# Side-chain swaps in a nanobody designed against a DUF2237 protein

The target was a bacterial DUF2237 domain-containing protein.

Target sequence: MTTATNVLGTPLAPCCTSPMTGFYRDGCCNTGAGDMGVHVVCAQMTPEFLAFTKAQGNDLSTPMPAFQFPGLKPGDRWCLCAPRWQEALEAGVAPPVILDATHASAVEHVSLADLKNYAL

Starting nanobody (both chains numbered sequentially): QVQLQESGGGLVQAGGSLRLSCAASGSTIEYRVVGWYRQAPGKQRELLASINERGSTYYADSVKDRFTISRDNAKNTVYLQINSLKPEDTAVYYCNSVNIPFLDDEDQYWGQGTQVTVSS

Structure prediction before any mutation:
């Protein structure tokens, strides 16, 4: 986590380790050149978001034992793809975000004002 | 982008063993879930085993006492040790790599396969 900053300009905090999240599977919403999905928004799952994003082709709630993915439940925190968070915002179902754990690069894809409006 | 190449297949007598290798190039697979599948002629492709970034494993019931999956991140390679082989294990064996924060299809990679043939 050293050197990475969040959207508030402070050190990037961990998002969640249970379930383990992050592109690098280290619990942090860090990113790099290989992160095509831009997994930078630390969000807390809601039933409305999980249902919506599943309908959009991003099923985060169904367990996938073959991929050792337990499925997310409401209340779980996860490093979301920034475009998926924006998509949910436009549909009125964006989940709350944890600004301290949201990587600074998120503002390249979503507005800081919108993120702050959904901050926990 | 990840490219996967399987090796280690061949002809073996019933009761024998093989070690299959899935070597990755283009980018590291250390943060990814890797699975081994097989497909016999006229059958659907079936999942045999998977290993996540932390070394946790899953095995299909049909193989769990005979097959062992492991990973060597320094060599960017995942292995499948296949023991006590039976004629019904004859198939093309494939490896697959995914990163689970992407449940979208764009970050799933397959190898070309390696033939395993078990004679009685």
């Amino acid at each position: 986590m050293t050197t990475a900053t969040n959207v508030l300009g402070t050190p990037l905090a961990p998002c969640c380790t249970s379930p383990m999240t992050g592109f690098y599977r280290d619990g942090c919403c860090n990113t790099g050149a290989g992160d095509m999905g831009v997994h930078v928004v630390c969000a807390q799952m809601t039933p409305e978001f999980l249902a919506f994003t599943k309908a959009q082709g991003n099923d985060l709630s169904t367990p996938m034992p073959a991929f050792q993915f337990p499925g997310l439940k409401p209340g779980d925190r996860w490093c979301l793809c920034a475009p998926r968070w924006q998509e949910a915002l436009e549909a009125g179902v964006a989940p709350p975000v944890i600004l301290d754990a949201t990587h600074a690069s998120a503002v390249e894809h979503v507005s800081l004002a919108d993120l702050k409006n959904y901050a926990l | 982008q990840v490219q996967l190449q399987e090796s280690g297949g061949g002809l073996v007598q019933a009761g024998g063993s093989l070690r299959l290798s899935c070597a990755a190039s283009g980018s590291t697979i250390e943060y990814r879930v890797v699975g081994w599948y097989r497909q016999a002629p006229g059958k659907q492709r079936e999942l045999l085993a998977s290993i996540n970034e932390r070394g946790s494993t899953y095995y299909a019931d049909s193989v769990k006492d005979r097959f062992t999956i492991s990973r060597d991140n320094a060599k960017n390679t995942v292995y499948l040790q296949i023991n006590s082989l039976k004629p019904e294990d004859t198939a093309v064996y494939y490896c697959n790599s995914v990163n689970i924060p992407f449940l979208d299809d764009e970050d799933q990679y397959w190898g070309q396969g390696t033939q395993v043939t078990v004679s009685s």

All structures and binding outcomes described here were computed, and none was measured.

## 1. S50G/P101I

With S50G/P101I introduced, binding was predicted to weaken. In CDR2, S50 had hydrogen-bonded to the target's Q68 and A66 backbone, while P101 in CDR3 had no stable contact. The variant could not be placed reliably. Losing the serine hydroxyl was a plausible cause, although the isoleucine may have contributed. The starting design remained the baseline.

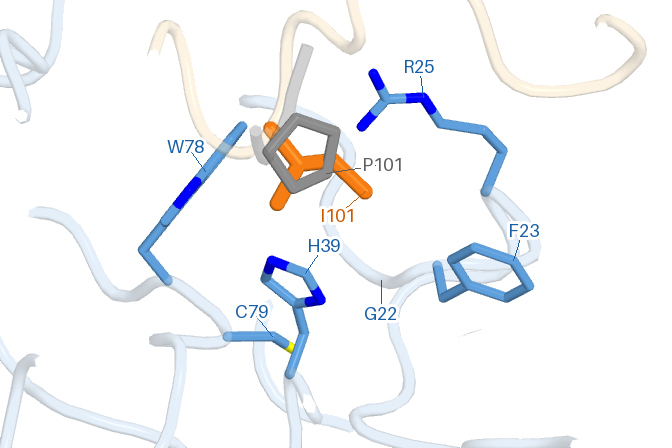
P101I near the target's F23, H39 and W78, with the old side chain gray, the new one orange and target residues blue. Throughout, dashed lines are the polar contacts of just the one model drawn; the text counts only contacts that most of the models share.

## 2. E53D/N99H

According to the model, E53D/N99H likely enhanced binding. The shorter acid at CDR2 position 53 kept its packing and salt bridge with the target's R25. In CDR3, H99 lay against the target's F23 as asparagine had, but without the backbone hydrogen bond in this structure. The contacts did not explain the gain. Both swaps entered the baseline.

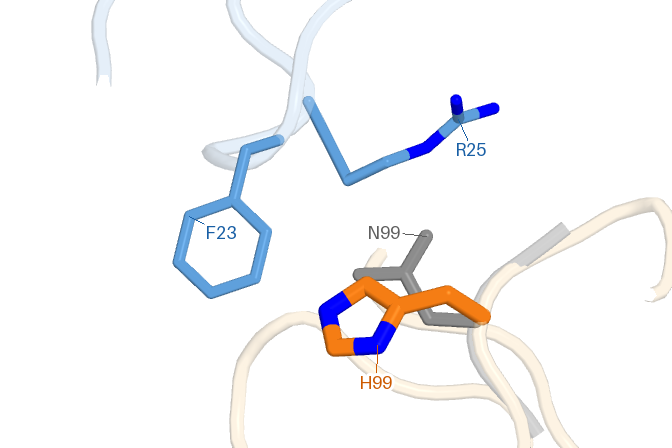
N99H beside the target's F23 and R25.

## 3. Y31V/H99M

The model indicated that Y31V/H99M greatly weakened the interface. Y31 in CDR1 had rested against the target's Y24 and R25, and H99 against its F23. The variant had no dependable binding position and was discarded. Flat rings suit aromatic and arginine neighbours, so replacing either could have been costly.

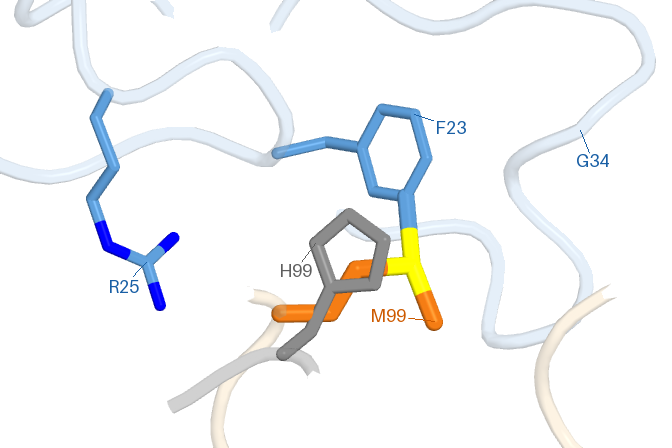
H99M near the target's F23, R25 and G34.

## 4. R32D/P101A

Between the baseline and R32D/P101A, the better predicted binder was the variant. CDR1 position 32 made no lasting contact with either charge. P101 had only grazed the target's L60 and W78, whereas A101 touched its H39 and hydrogen-bonded to it through the binder's backbone. Replacing proline frees an amide NH and loosens the loop, which may have allowed this bond. Both swaps were retained, their contributions unseparated.

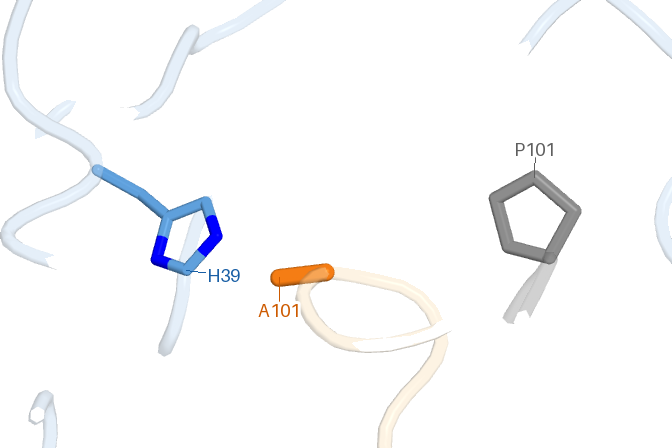
P101A beside the target's H39, with the old binder laid onto the new pose.

## 5. Y31F/D53W

The predicted change in binding for Y31F/D53W was a large decrease. Y31 lost its hydroxyl beside the target's Y24 and R25, and a bulky neutral ring replaced the acid paired with R25. No reliable complex emerged, and the baseline stood. The missing salt bridge seemed the likelier cause, but the tyrosine swap could not be cleared.

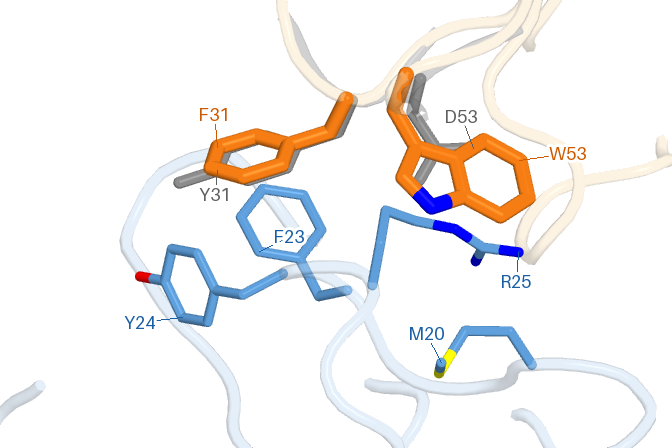
Y31F and D53W near the target's M20, Y24 and R25.

## 6. I51P/L103I

When I51P/L103I was introduced, predicted binding fell sharply. I51 in CDR2 had merely brushed the target's Q68, while L103 in CDR3 had nestled among its M64, F67 and F69. The variant could not be positioned with confidence and was dropped. Proline may have distorted the binder's backbone, or isoleucine's earlier branching may have fitted the hydrophobic patch poorly.

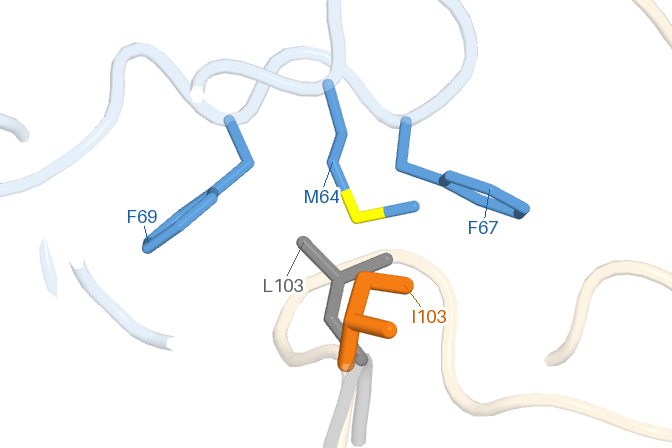
L103I among the target's M64, F67 and F69.

## 7. Y31E/H99V

By the model's account, Y31E/H99V likely diminished binding greatly. Y31 had contacted the target's Y24 and R25, while H99 lay on its F23 and now also hydrogen-bonded to that residue's backbone. The variant's placement was uncertain, and it was set aside. As in variant 3, both rings were removed, and an acid near R25 apparently did not compensate.

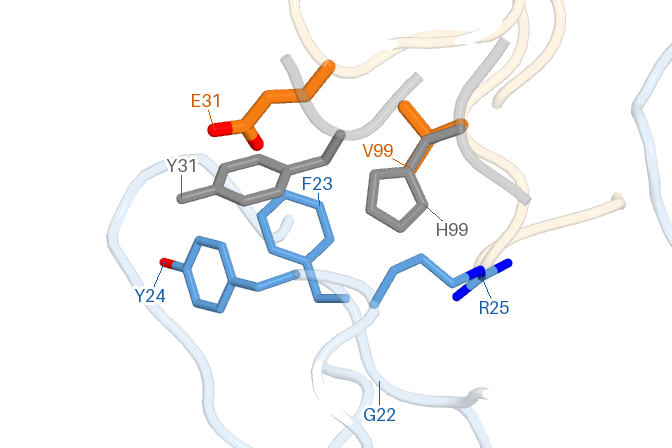
Y31E and H99V near the target's F23, Y24 and R25.

## 8. R54L/F102Y

In the model, R54L/F102Y left the strength of the interface about the same. Leucine at CDR2 position 54 kept the contact with the target's M20 and removed a positive charge near its R25. In CDR3, Y102 preserved the ring's contacts with the target's F23, G37 and H39, adding hydrogen bonds to D35, H39 and the M36 and G37 backbone. These apparent advantages brought no net gain, so the baseline was unchanged.

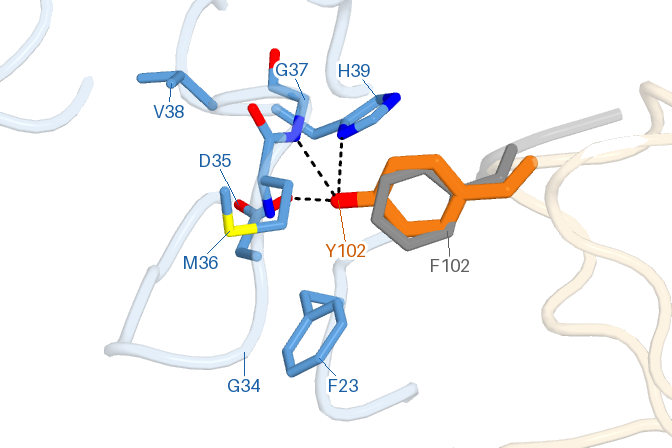
F102Y beside the target's F23, D35, M36, G37 and H39.

## 9. N52R/D104G

Of the baseline and N52R/D104G, the baseline was by far the better predicted binder, and it was kept. N52 in CDR2 had touched and hydrogen-bonded to the target's Q68, and D104 in CDR3 had formed a salt bridge with its R84. The variant yielded no trustworthy arrangement. Adding a long cation and removing an acid may both have been unfavourable on an arginine-bearing surface.

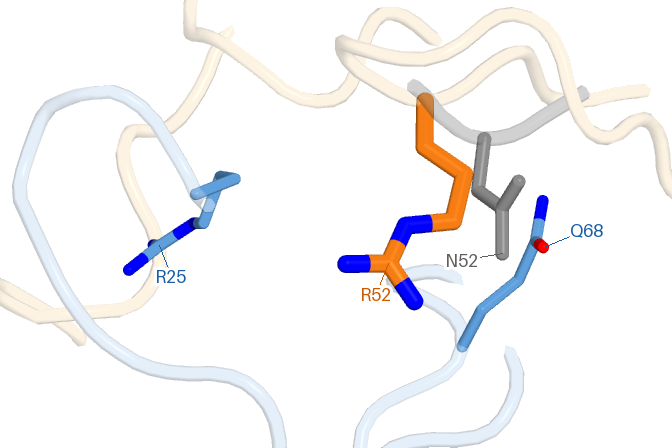
N52R near the target's R25 and Q68.

## 10. Y58L/F102Y

For Y58L/F102Y, the computed change in binding was an increase. Y58 in CDR2 had scarcely reached the target's Q68, whereas leucine settled against it, and the binder's S56 gained a hydrogen bond to the same glutamine. Y102 again bonded to the target's D35 and the M36 and G37 backbone. Since F102Y had also appeared in the neutral variant 8, the leucine was the likelier contributor, though it was not tested alone. Both swaps joined the baseline.

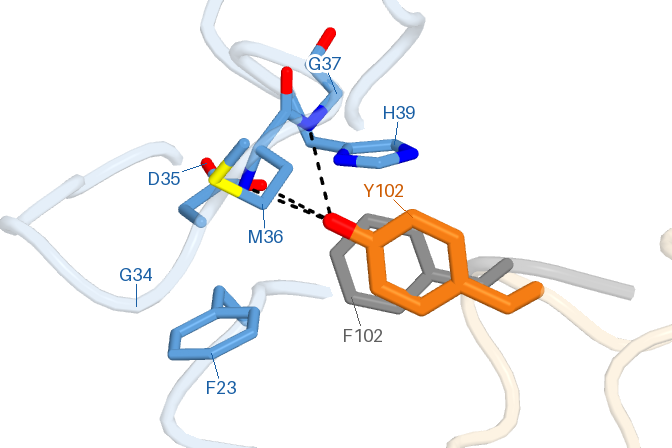
F102Y near the target's F23, D35, M36, G37 and H39.

## 11. S50G/T57A

Once S50G/T57A was introduced, binding was expected to weaken severely. S50 had hydrogen-bonded to the target's A66 backbone and to Q68, which T57 in CDR2 only skimmed. The model found no convincing placement, and the baseline stayed. S50G had now accompanied a loss with different partners, strengthening the inference that the serine mattered.

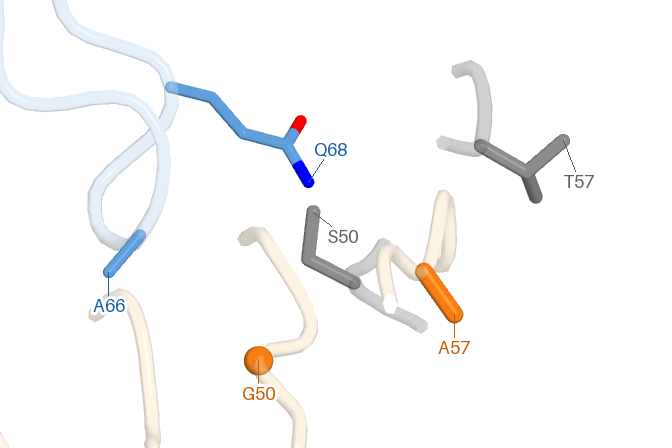
S50G and T57A near the target's A66 and Q68.

## 12. V98L/Q108I

The model suggested that V98L/Q108I likely enhanced binding. Both CDR3 positions touched the target's F67 before and after. The binder's N96 also came into contact with this ring, while its I100 and L103 lost contact with it. A larger aliphatic residue at 98 and a nonpolar one at 108 plausibly covered the phenylalanine better. The pair was carried forward.

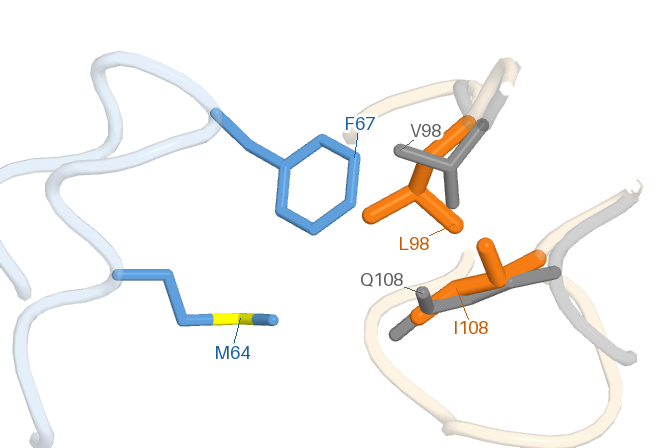
V98L and Q108I beside the target's M64 and F67.

## 13. R54L/N96Q

The model indicated that R54L/N96Q weakened the interface substantially. This time L54 made no consistent contact, losing arginine's hold on the target's M20. Q96 in CDR3 still touched the target's F67, but the binder's I108 no longer did. Because R54L had been tolerated in variant 8, the longer glutamine was the stronger suspect, perhaps crowding the residues around F67. Neither swap was kept.

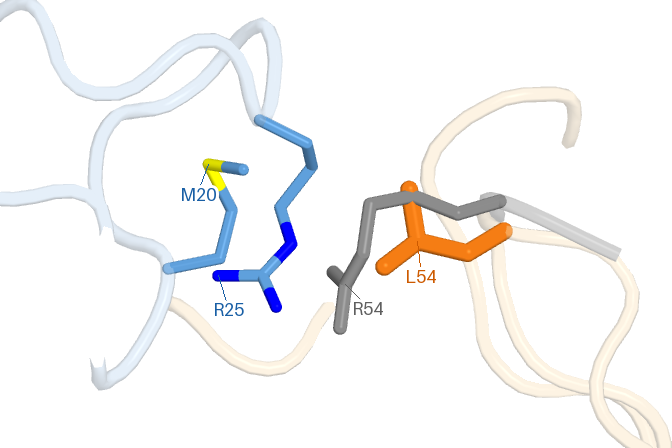
R54L near the target's M20 and R25.

## 14. N52T/R54L/I100L/Y102F

Between the baseline and N52T/R54L/I100L/Y102F, the prediction favoured the variant. T52 stayed against the target's Q68 without asparagine's hydrogen bond, and L54 touched its M20 without placing a like charge beside R25. In CDR3, L100 kept the target's R25 and F69 but lost W78. F102 retained the target's F23 and H39, giving up G37 and the backbone hydrogen bonds.

Elsewhere, the binder's L98 reached the target's M64, and H99 reached R25. Better packing and less repulsion may have outweighed the lost bonds, but no single swap could be credited. All four entered the baseline.

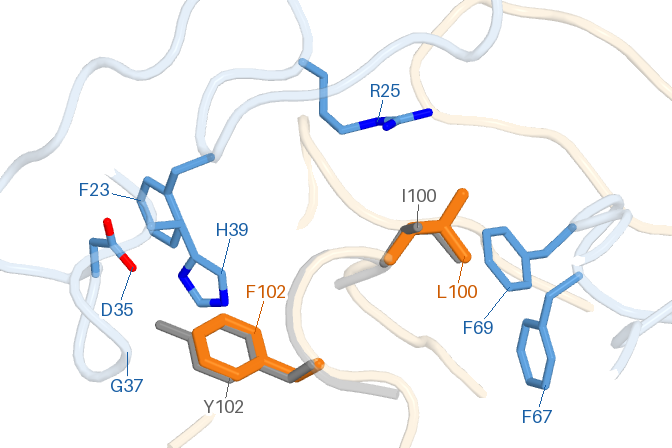
Y102F and I100L near the target's F23, R25, H39 and F69.

## 15. L58M/H99W

The predicted change for L58M/H99W was a steep decrease in binding. M58 preserved the contact with the target's Q68. W99 kept the packing and backbone hydrogen bond with the target's F23 but lost R25, and the binder's F102 came away from F23. The larger ring may have disturbed CDR3, although methionine's share was unknown. The baseline was retained.

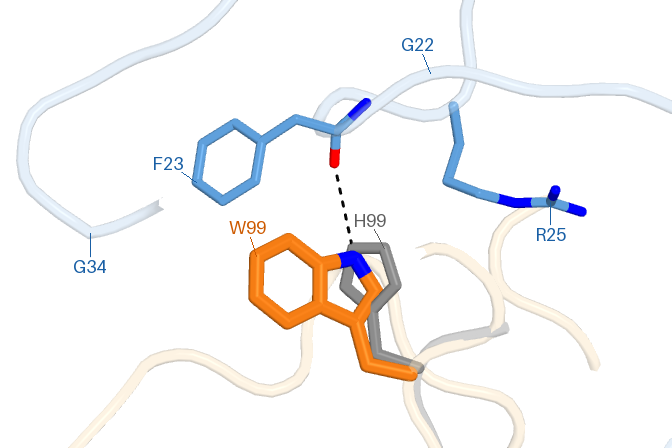
H99W beside the target's F23 and R25.

## 16. S50A/L103V

With S50A/L103V introduced, binding was predicted to weaken greatly. A50 only brushed the target's A66 and Q68, losing the serine's hydrogen bonds. The shorter V103 kept the target's F69 but touched M64 instead of L60. Both swaps echoed earlier losses, suggesting a preference for the hydroxyl at 50 and possibly for leucine's shape at 103. The variant was dropped.

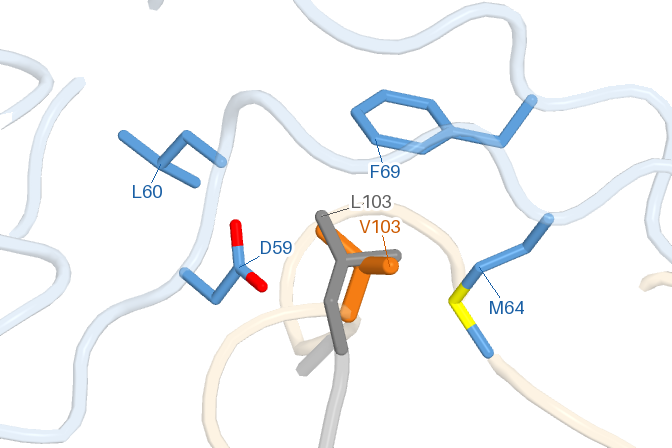
L103V among the target's L60, M64 and F69.

## The final design and what the target favoured

Variant 14 was the best design, with a confidently modelled interface and far better predicted binding than the start. It carried R32D/N52T/E53D/R54L/Y58L/V98L/N99H/I100L/P101A/Q108I, and position 102 had returned to phenylalanine.

Final sequence: QVQLQESGGGLVQAGGSLRLSCAASGSTIEYDVVGWYRQAPGKQRELLASITDLGSTLYADSVKDRFTISRDNAKNTVYLQINSLKPEDTAVYYCNSLHLAFLDDEDIYWGQGTQVTVSS

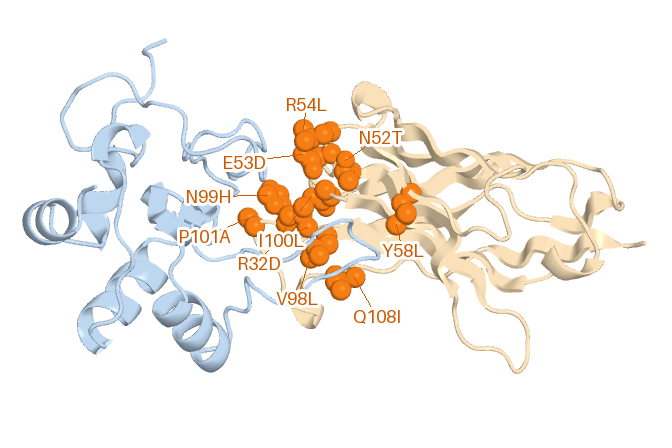
The whole final complex, with the target pale blue, the binder pale orange and side chains that differ from the start as orange spheres.

The predictions favoured a binder that engaged several target loops, although swaps were always combined and each preference was therefore an inference. Around the target's F23, Y24 and R25, they favoured tyrosine at binder position 31, histidine at 99 and aspartate at 53, with leucine at 54 against M20. At the target's H39, they favoured alanine at 101 and an aromatic ring at 102, where extra hydrogen bonds offered no clear benefit.

The target's A66 and Q68 were best served by serine at binder position 50, supported by S56, T52 and L58. Its hydrophobic L60, M64, F67 and F69 suited leucines at 98, 100 and 103 and isoleucine at 108, with V33 and N96 also meeting F67.

The changes to avoid, on these predictions, were removing the hydroxyl at binder position 50, replacing Y31 or H99, and losing the acids at 53 or 104. Proline at 51, arginine at 52, glutamine at 96 and β-branched residues at 103 likewise appeared only in variants with much weaker predicted binding.